Scientist: The target is a NIPSNAP protein from actinomycetes, possibly one domain of it: MITCVVEYVIDPTKIDAFERFGRRWMELVDRHGGTHHGYFLPGEGASDKALALFSFPSLAAYEEYRALFGVHPDFVDADRIRDESGCVLRYERTFMRPLLPGDGVVKR
The starting binder is a nanobody, its residues numbered sequentially from the first one shown: QVQLQESGGGLVQAGGSLRLSCVASGRTSDSYSTVWFRQAPGKERKFVAAIGRSITYYAESVKGRFTISRDNAKNTVHLQMNSLKPEDTAVYYCHSKRIDSIDHYWGKGTQVTVSS

Predicted structure:
């Protein structure tokens, strides 16, 4: 299991477009072999930071999903929300090994 | 800076063929995709075909009639359009975007007119 952490810098005046973008991408991840853990939007503090987390069984599974970027019609359509609105100013992806509540294995 | 230029449009009889080209100029990367869209008068732009690194996709309305291909040596993407129908009449646009980036570029469009 590998978790992709996407750190966004967004234009706060275009938060509605970013929310539409996030909703479409959560569906795409779930349909294409991943599990999306949600988008996390500005609350208190910084107004321009957002986070998305999703997991794939492996980097190989992630690469199959990534191959659809910019080509599969549903991915192209979802990207147009970002591309036309300019809601994302930049982003970075980091792949991490998850350590989640209840993931621990009780040893004998 | 990437700039895109479409060519190959024109007037053709139904059942005929045209070959569109989308030439990229400036610094380009192998890590980009290209999509052909078309827009009929008074309608929204619609997906036609896409080519990425190794895979292609086609709209159902053009599958089997249109072929997208890439010539990396010339920074060119082609759309071969066979068995053209009047419904294919539109302005065809190419759109390229760099994978894992917010960078994207549109061409100016080329007119395709298919007469009955």
């Amino acid at each position: 299991m590998i978790t992709c952490v996407v750190e966004y810098v967004i234009d706060p005046t275009k938060i509605d477009a970013f929310e539409r973008f996030g909703r479409r991408w959560m569906e795409l991840v779930d349909r294409h072999g991943g599990t999306h853990h949600g988008y996390f939007l500005p609350g208190e503090g910084a107004s321009d930071k957002a986070l998305a987390l999703f997991s794939f069984p492996s980097l190989a599974a992630y690469e199959e999903y990534r191959a659809l970027f910019g080509v599969h019609p549903d991915f192209v359509d979802a990207d147009r929300i970002r591309d036309e609105s300019g809601c994302v100013l930049r982003y970075e992806r980091t792949f991490m090994r998850p350590l989640l509540p209840g993931d621990g294995v009780v040893k004998r | 800076q990437v700039q895109l230029q479409e060519s190959g449009g024109g007037l053709v009889q139904a059942g005929g063929s045209l070959r569109l080209s989308c030439v990229a100029s400036g610094r380009t990367s192998d890590s980009y995709s290209t999509v052909w869209f078309r827009q009929a008068p008074g309608k929204e732009r619609k997906f036609v075909a896409a080519i990425g690194r190794s895979i292609t996709y086609y709209a159902e309305s053009v599958k089997g009639r249109f072929t997208i291909s890439r010539d990396n040596a010339k920074n060119t993407v082609h759309l071969q359009m066979n068995s053209l129908k009047p419904e294919d009449t539109a302005v065809y646009y190419c759109h390229s975007k760099r994978i894992d980036s917010i960078d994207h570029y549109w061409g100016k469009g080329t007119q395709v007119t298919v007469s009955s």
Structures and binding verdicts alike are computed, not measured: each verdict is a prediction resting on how good a modelled interface looks. The first step is H95T, in CDR3. The binder's His95 makes only slight contact with the target's Asp83. What does threonine do there?

Colleague: H95T is predicted to be harmful, so the starting design stays as the template. Thr95 has no steady contact with the target. Elsewhere in the binder, His104 loses its hydrogen bond to the backbone of the target's Asp83, while Ile55 gains packing against Ala67. Threonine is smaller than histidine, which may be why the contact goes, but so slight a contact only partly explains the result.

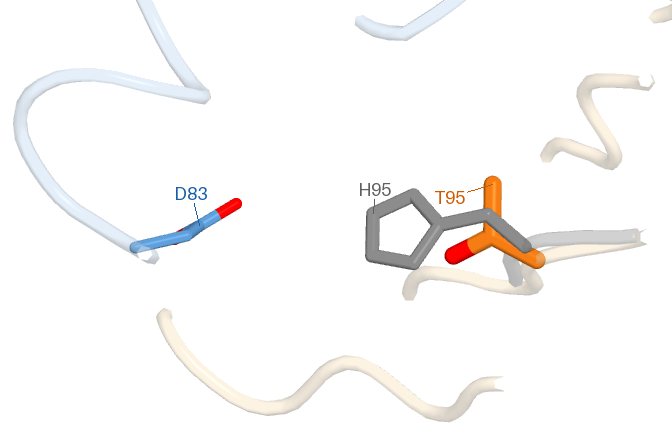
H95T, with the old side chain in gray, the new one in orange and the target's Asp83 in blue. Dashes in these pictures mark polar contacts in a single prediction; the discussion ignores those that don't recur across predictions.

Scientist: Next is K97R, also in CDR3. The template's Lys97 packs on the target's Asp79 and forms salt bridges with Asp79 and Asp83, although the target's Arg82, of like charge, is close by. How does arginine fare?

Colleague: Predicted affinity is higher, and K97R is carried forward into the template. Arg97 keeps every contact that Lys97 had, including the awkward closeness to Arg82. The binder's His104 again loses its hydrogen bond to the backbone of Asp83, this time without a penalty overall. Both side chains are positively charged and suit the two acids; the listed contacts don't show why arginine does better.

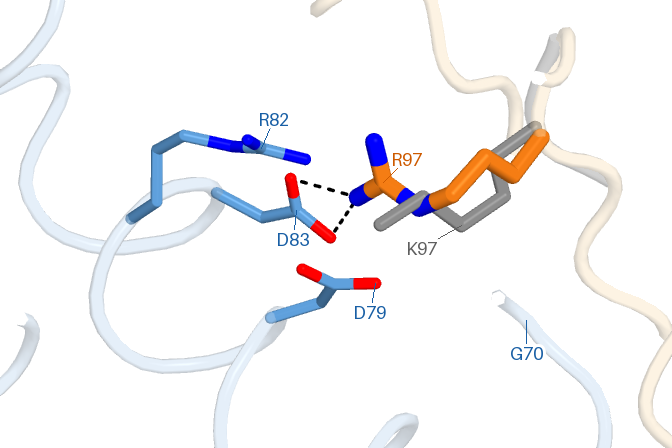
K97R, shown with the target's Gly70, Asp79, Arg82 and Asp83.

Scientist: Then Y57F, in CDR2. Tyr57 of the binder packs against the target's Leu68, Val71, His72 and Pro73. Phenylalanine is the same ring without the hydroxyl. Does that matter?

Colleague: The substitution is predicted to be harmless, with affinity about the same, and the template is unchanged. Phe57 packs on the same four target residues. The likely reading is that the aromatic ring does the work here and the hydroxyl adds little.

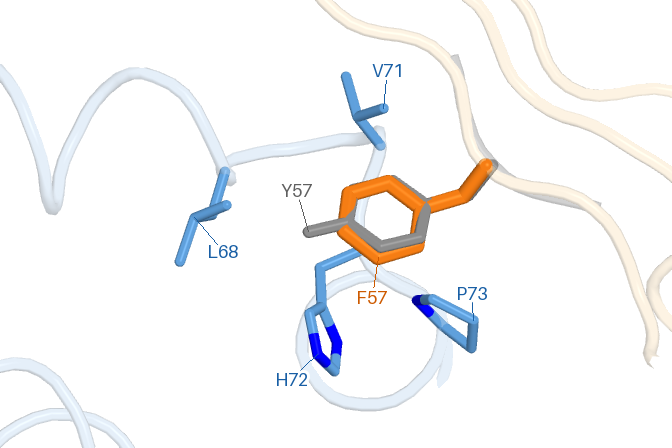
Y57F, shown with the target's Leu68, Val71, His72 and Pro73.

Scientist: The next step moves to CDR1 with V35H. Val35 packs on the target's Val76, one aliphatic side chain against another. What happens with histidine?

Colleague: This one is predicted to be strongly harmful, and the template keeps Val35. The model gives no reliable placement for the variant, so there are no new contacts to interpret. One plausible reason is that histidine is bulkier and more polar than valine, a poor match for a spot facing Val76.

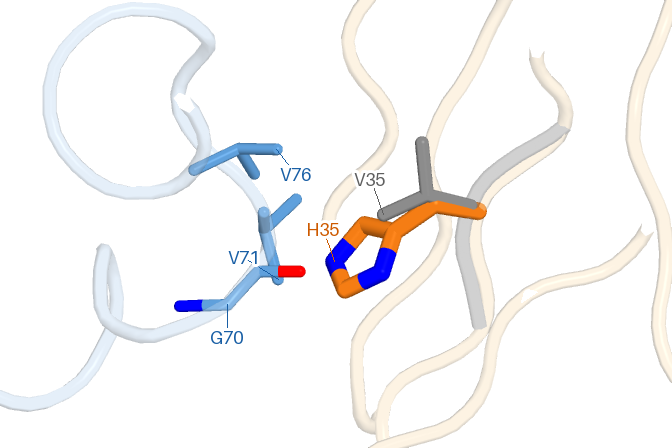
V35H, laid onto the earlier design's pose, with the target's Gly70, Val71 and Val76.

Scientist: Back to CDR3 for R97H. The template's Arg97 packs on the target's Asp79 and has salt bridges to Asp79 and Asp83, with Arg82 nearby. Can histidine stand in?

Colleague: Predicted affinity is lower, so Arg97 stays. His97 forms hydrogen bonds with the target's Arg82 and Asp83, but both salt bridges and the packing on Asp79 are gone. Histidine is shorter than arginine and often uncharged, which probably makes it a weaker partner for two acids.

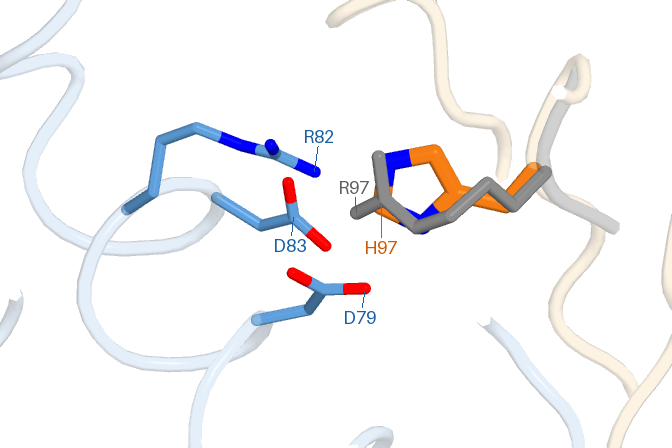
R97H, shown with the target's Asp79, Arg82 and Asp83.

Scientist: What about I102L, near the end of CDR3? In the current template, Ile102 packs on the target's Arg82, Leu89 and Tyr91.

Colleague: No real change: the substitution is predicted to be harmless, and the template keeps isoleucine. Leu102 packs on Arg82, Val88 and Tyr91, trading Leu89 for its neighbor. The two side chains are equally greasy and similar in size, so this part of the target seems to accept either.

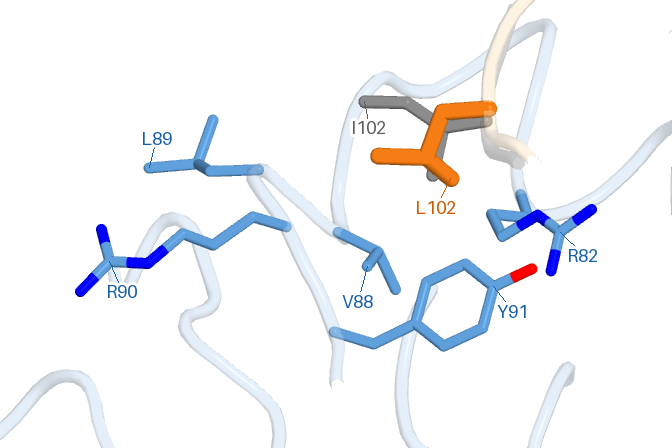
I102L, shown with the target's Arg82, Val88, Leu89, Arg90 and Tyr91.

Scientist: The following step returns to position 97 with R97Y. Arg97 still has its salt bridges to Asp79 and Asp83 on the target. How does an aromatic side chain compare?

Colleague: It is predicted to be strongly harmful, and Arg97 remains in the template. Tyr97 is hardly idle: it packs on the target's Asp79 and Arg82 and hydrogen-bonds to both. But tyrosine has no positive charge to offer the acids, and that loss likely outweighs the contacts it makes.

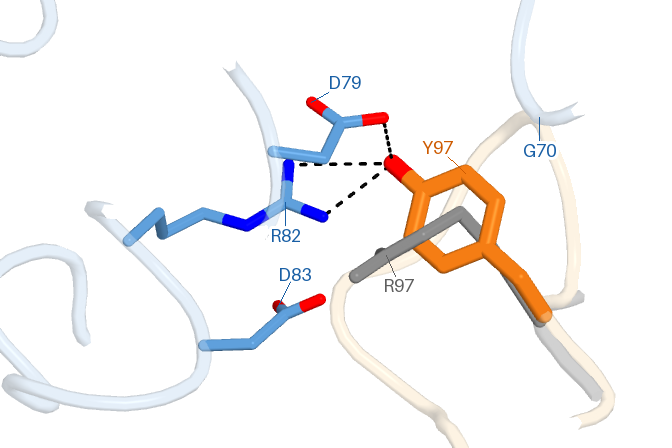
R97Y, shown with the target's Gly70, Asp79, Arg82 and Asp83.

Scientist: D100P is next, again in CDR3. Asp100 of the binder forms salt bridges with the target's Arg66 and Arg93 and packs on Arg93. What does proline leave?

Colleague: Only the packing on Arg93. The substitution is predicted to be harmful and isn't kept. Proline is uncharged, so neither arginine has its acidic partner any longer, which is the probable cause.

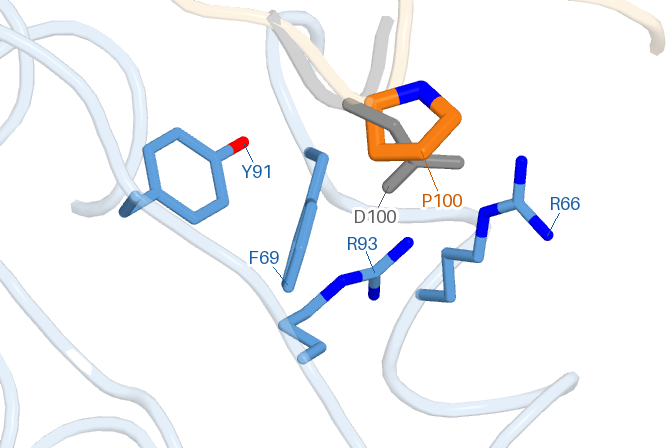
D100P, shown with the target's Arg66, Phe69, Tyr91 and Arg93.

Scientist: In CDR2, the step is I55D. Ile55 packs on the target's Leu68 and Val71. How does aspartate do in its place?

Colleague: Predicted affinity is lower, and the template keeps Ile55. Asp55 makes only marginal contact with the target's Ala67, and the binder's Tyr57 loses its packing on Leu68. There is one gain, a hydrogen bond from the backbone of the binder's Arg45 to the target's Arg80. A charged side chain is a poor fit for a greasy patch, which likely accounts for the drop.

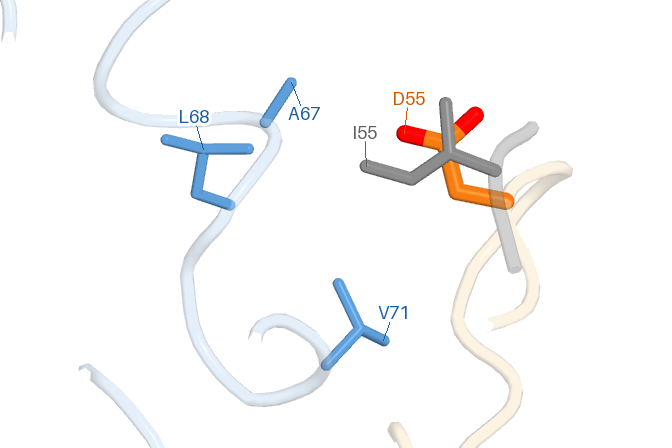
I55D, shown with the target's Ala67, Leu68 and Val71.

Scientist: Now G52N, also in CDR2. Gly52 has no side chain and makes just a faint contact with the target's Val71. Does asparagine add anything?

Colleague: It adds contacts, but predicted affinity is about the same, so the substitution counts as harmless and glycine stays. Asn52 hydrogen-bonds to the backbone of the target's Ala67 and Phe69 and packs on Val71. The contacts alone don't explain why these additions bring no predicted gain.

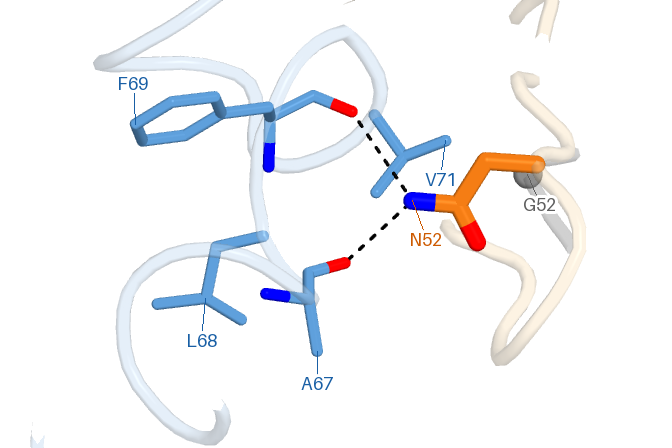
G52N, shown with the target's Ala67, Leu68, Phe69 and Val71.

Scientist: Then I102A. Ile102 packs on the target's Arg82, Leu89 and Tyr91. What if most of that side chain is removed?

Colleague: The prediction is a large loss, and Ile102 stays. Ala102 has only a light touch on Tyr91. Alanine is probably too small to fill the space that isoleucine, or leucine at the earlier step, occupies.

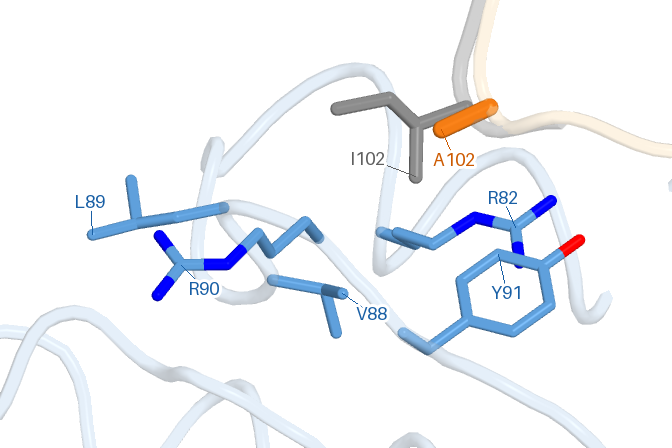
I102A, shown with the target's Arg82, Val88, Leu89, Arg90 and Tyr91.

Scientist: Position 52 comes up again, with G52R. The template still has Gly52 and its faint contact with Val71. What does arginine do?

Colleague: This substitution is predicted to be helpful, and G52R joins K97R in the template. Arg52 hydrogen-bonds to the backbone of the target's Arg66, Ala67 and Phe69, despite the like charge of Arg66 close by. The backbone of the binder's Arg45 also gains a hydrogen bond to the target's Arg80. Arginine's longer side chain may help by reaching more of the target than asparagine's does, though the contacts don't settle it.

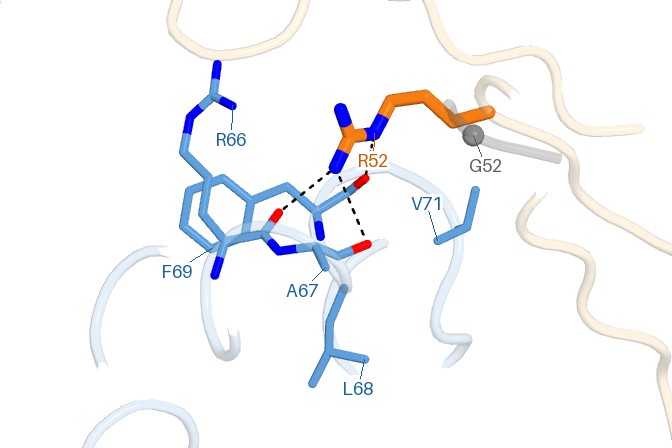
G52R, shown with the target's Arg66, Ala67, Leu68, Phe69 and Val71.

Scientist: I102L is tried afresh on this new template, where Ile102 packs on the target's Val88, Leu89 and Tyr91. Is the answer the same?

Colleague: Yes, predicted affinity is again about level, and isoleucine stays. Leu102 packs on those three and on Arg82 as well. As before, the likely point is that one greasy side chain replaces another of similar size.

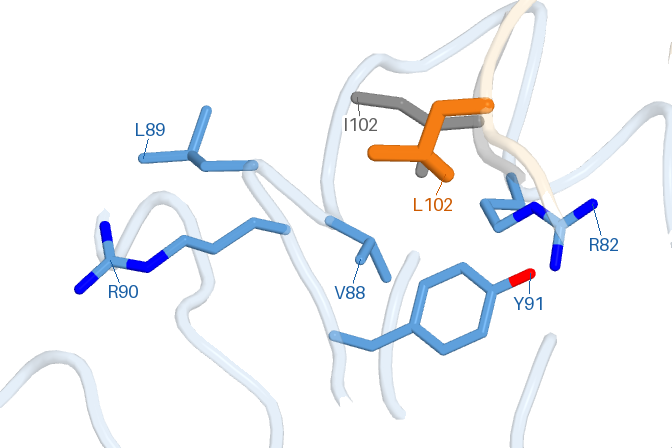
I102L on the updated template, shown with the target's Arg82, Val88, Leu89, Arg90 and Tyr91.

Scientist: The next step is V35G. Val35 in CDR1 still packs on the target's Val76, and glycine takes the side chain away altogether.

Colleague: It is predicted to be harmful, so the template keeps valine. Gly35 has no steady contact with the target. Losing the greasy side chain that met Val76 is the simplest explanation.

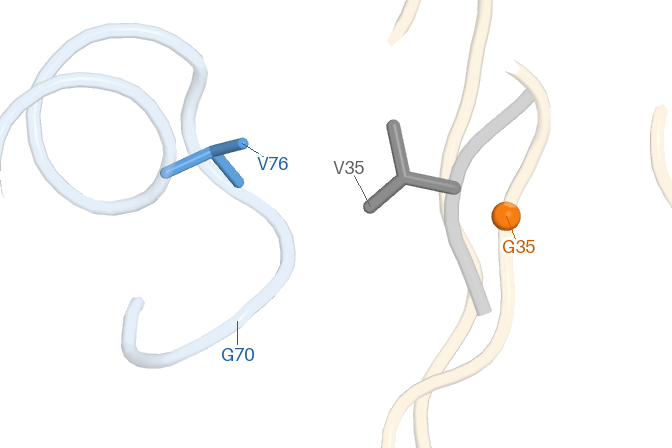
V35G, shown with the target's Gly70 and Val76.

Scientist: H104Q is next, late in CDR3. His104 packs on the target's Asp83 and hydrogen-bonds to its backbone. Can glutamine replace it?

Colleague: Apparently so: the substitution is predicted to be harmless, though it isn't adopted. Gln104 still packs on Asp83 but lacks the hydrogen bond. That bond probably contributes little, which fits its disappearance at the K97R step, where the prediction improved anyway.

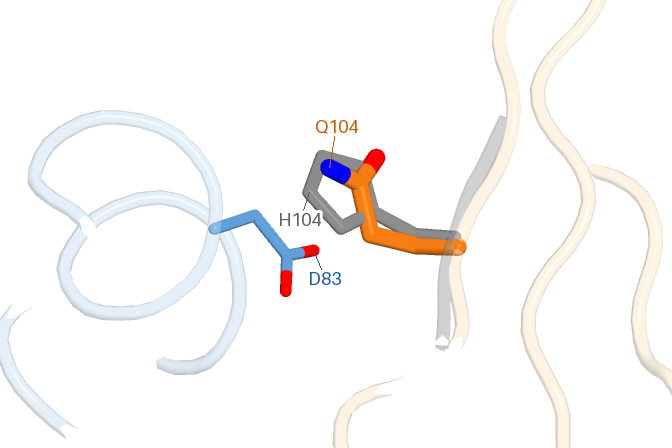
H104Q, shown with the target's Asp83.

Scientist: Y57F also gets another trial on the updated template. Here Tyr57 packs on the target's Val71, His72 and Pro73.

Colleague: Predicted affinity doesn't shift noticeably, and tyrosine stays. Phe57 keeps those three contacts and adds Leu68. Once more, the hydroxyl seems dispensable.

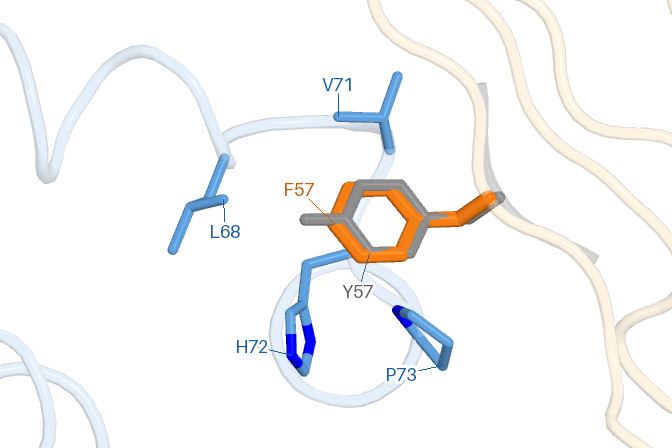
Y57F on the updated template, shown with the target's Leu68, Val71, His72 and Pro73.

Scientist: What about Y57L, which swaps the ring for a branched aliphatic chain? The contacts at stake are the same: Val71, His72 and Pro73 on the target.

Colleague: Predicted affinity is lower, and Tyr57 is kept. Leu57 holds on to Val71 and His72 but loses Pro73. Around it, the binder's Ile55 gains packing on Val71, while Arg52 loses its hydrogen bond to the backbone of Ala67. Since phenylalanine is tolerated, the missing aromatic ring is the likely problem.

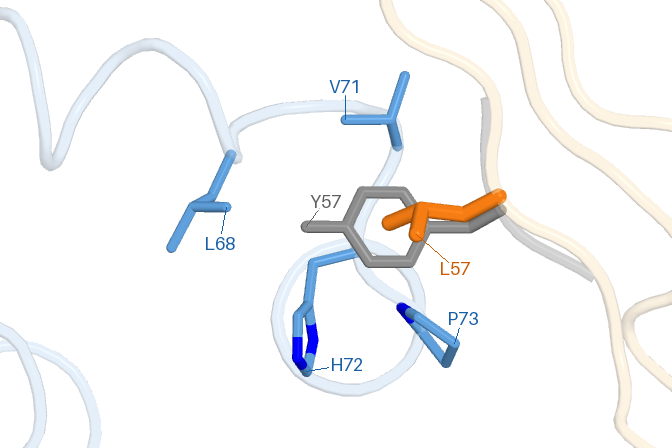
Y57L, shown with the target's Leu68, Val71, His72 and Pro73.

Scientist: In CDR1, the step is S33K. Ser33 packs on the target's Gly70 and hydrogen-bonds to its backbone. How does lysine do?

Colleague: It is predicted to be strongly harmful, and serine stays. The variant can't be placed with any confidence, so no contacts are available to explain the drop. Lysine is much longer than serine and charged, so it may simply not fit where a small side chain sits against Gly70.

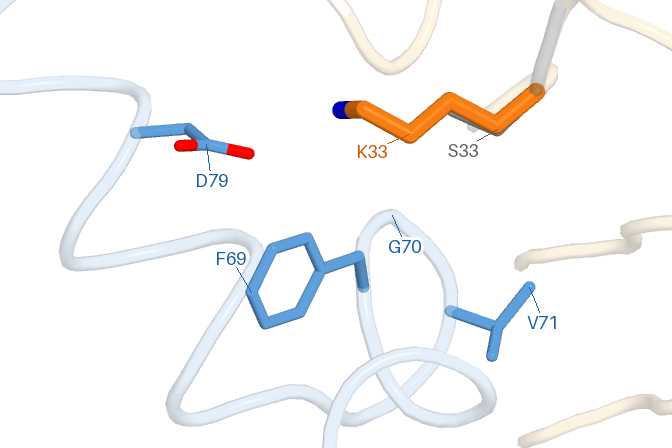
S33K, shown with the target's Phe69, Gly70, Val71 and Asp79.

Scientist: And I55M, in CDR2? In this template, Ile55 packs on the target's Ala67.

Colleague: The substitution is predicted to be harmless, and isoleucine remains. Met55 packs on Ala67 and also on Val71. Both side chains are greasy, which is probably what this spot asks for.

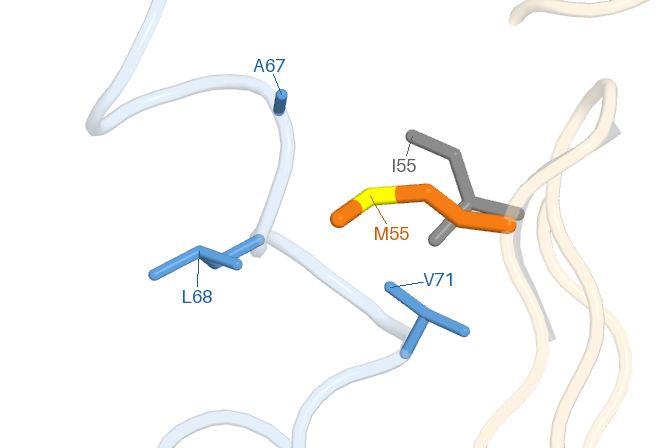
I55M, shown with the target's Ala67, Leu68 and Val71.

Scientist: So where does the template end up?

Colleague: The best design is the starting nanobody with G52R + K97R, and its predicted affinity is higher than the start's. Its full sequence is: QVQLQESGGGLVQAGGSLRLSCVASGRTSDSYSTVWFRQAPGKERKFVAAIRRSITYYAESVKGRFTISRDNAKNTVHLQMNSLKPEDTAVYYCHSRRIDSIDHYWGKGTQVTVSS

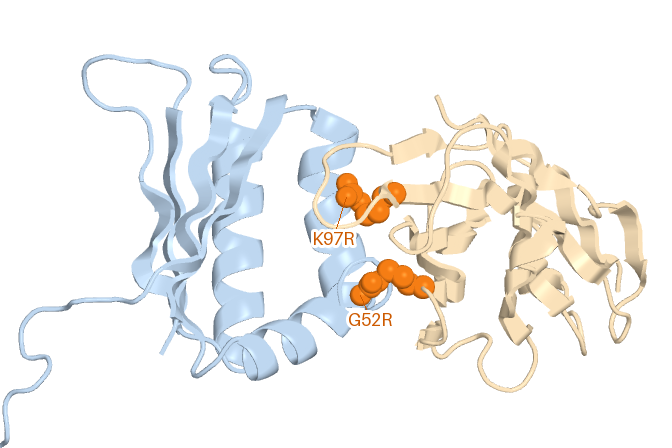
The whole final complex, with the target in pale blue, the binder in pale orange and the side chains that differ from the start as orange spheres.

Scientist: What does this target want from a binder, then?

Colleague: The predictions favor matching each patch of the target in kind. Facing the acids Asp79 and Asp83, position 97 wants a full positive charge: arginine ranks above lysine, histidine falls behind, and tyrosine does far worse. Facing Arg66 and Arg93, position 100 seems to want an acid, though only proline was tried against it.

The greasy positions are 35, 55 and 102. Valine at 35 meets Val76, and neither histidine nor glycine replaces it. Position 55 accepts isoleucine or methionine but not aspartate. Position 102 accepts isoleucine or leucine, while alanine is too little. Position 57 wants an aromatic ring, with or without the hydroxyl.

Position 33 favors small serine over lysine. At position 52, arginine is the helpful choice, while asparagine is merely harmless, so extra hydrogen bonds don't guarantee a predicted gain. Position 104 tolerates glutamine, and His95 is best left alone, for reasons that remain unclear.

What to avoid, then, is removing charge opposite the target's charged residues, putting polar or charged groups against its greasy patch, and trimming side chains that fill space. Phe37, Phe47, Ala50, Ile99 and Ser101 also touch the target in the model, but no substitution tests them.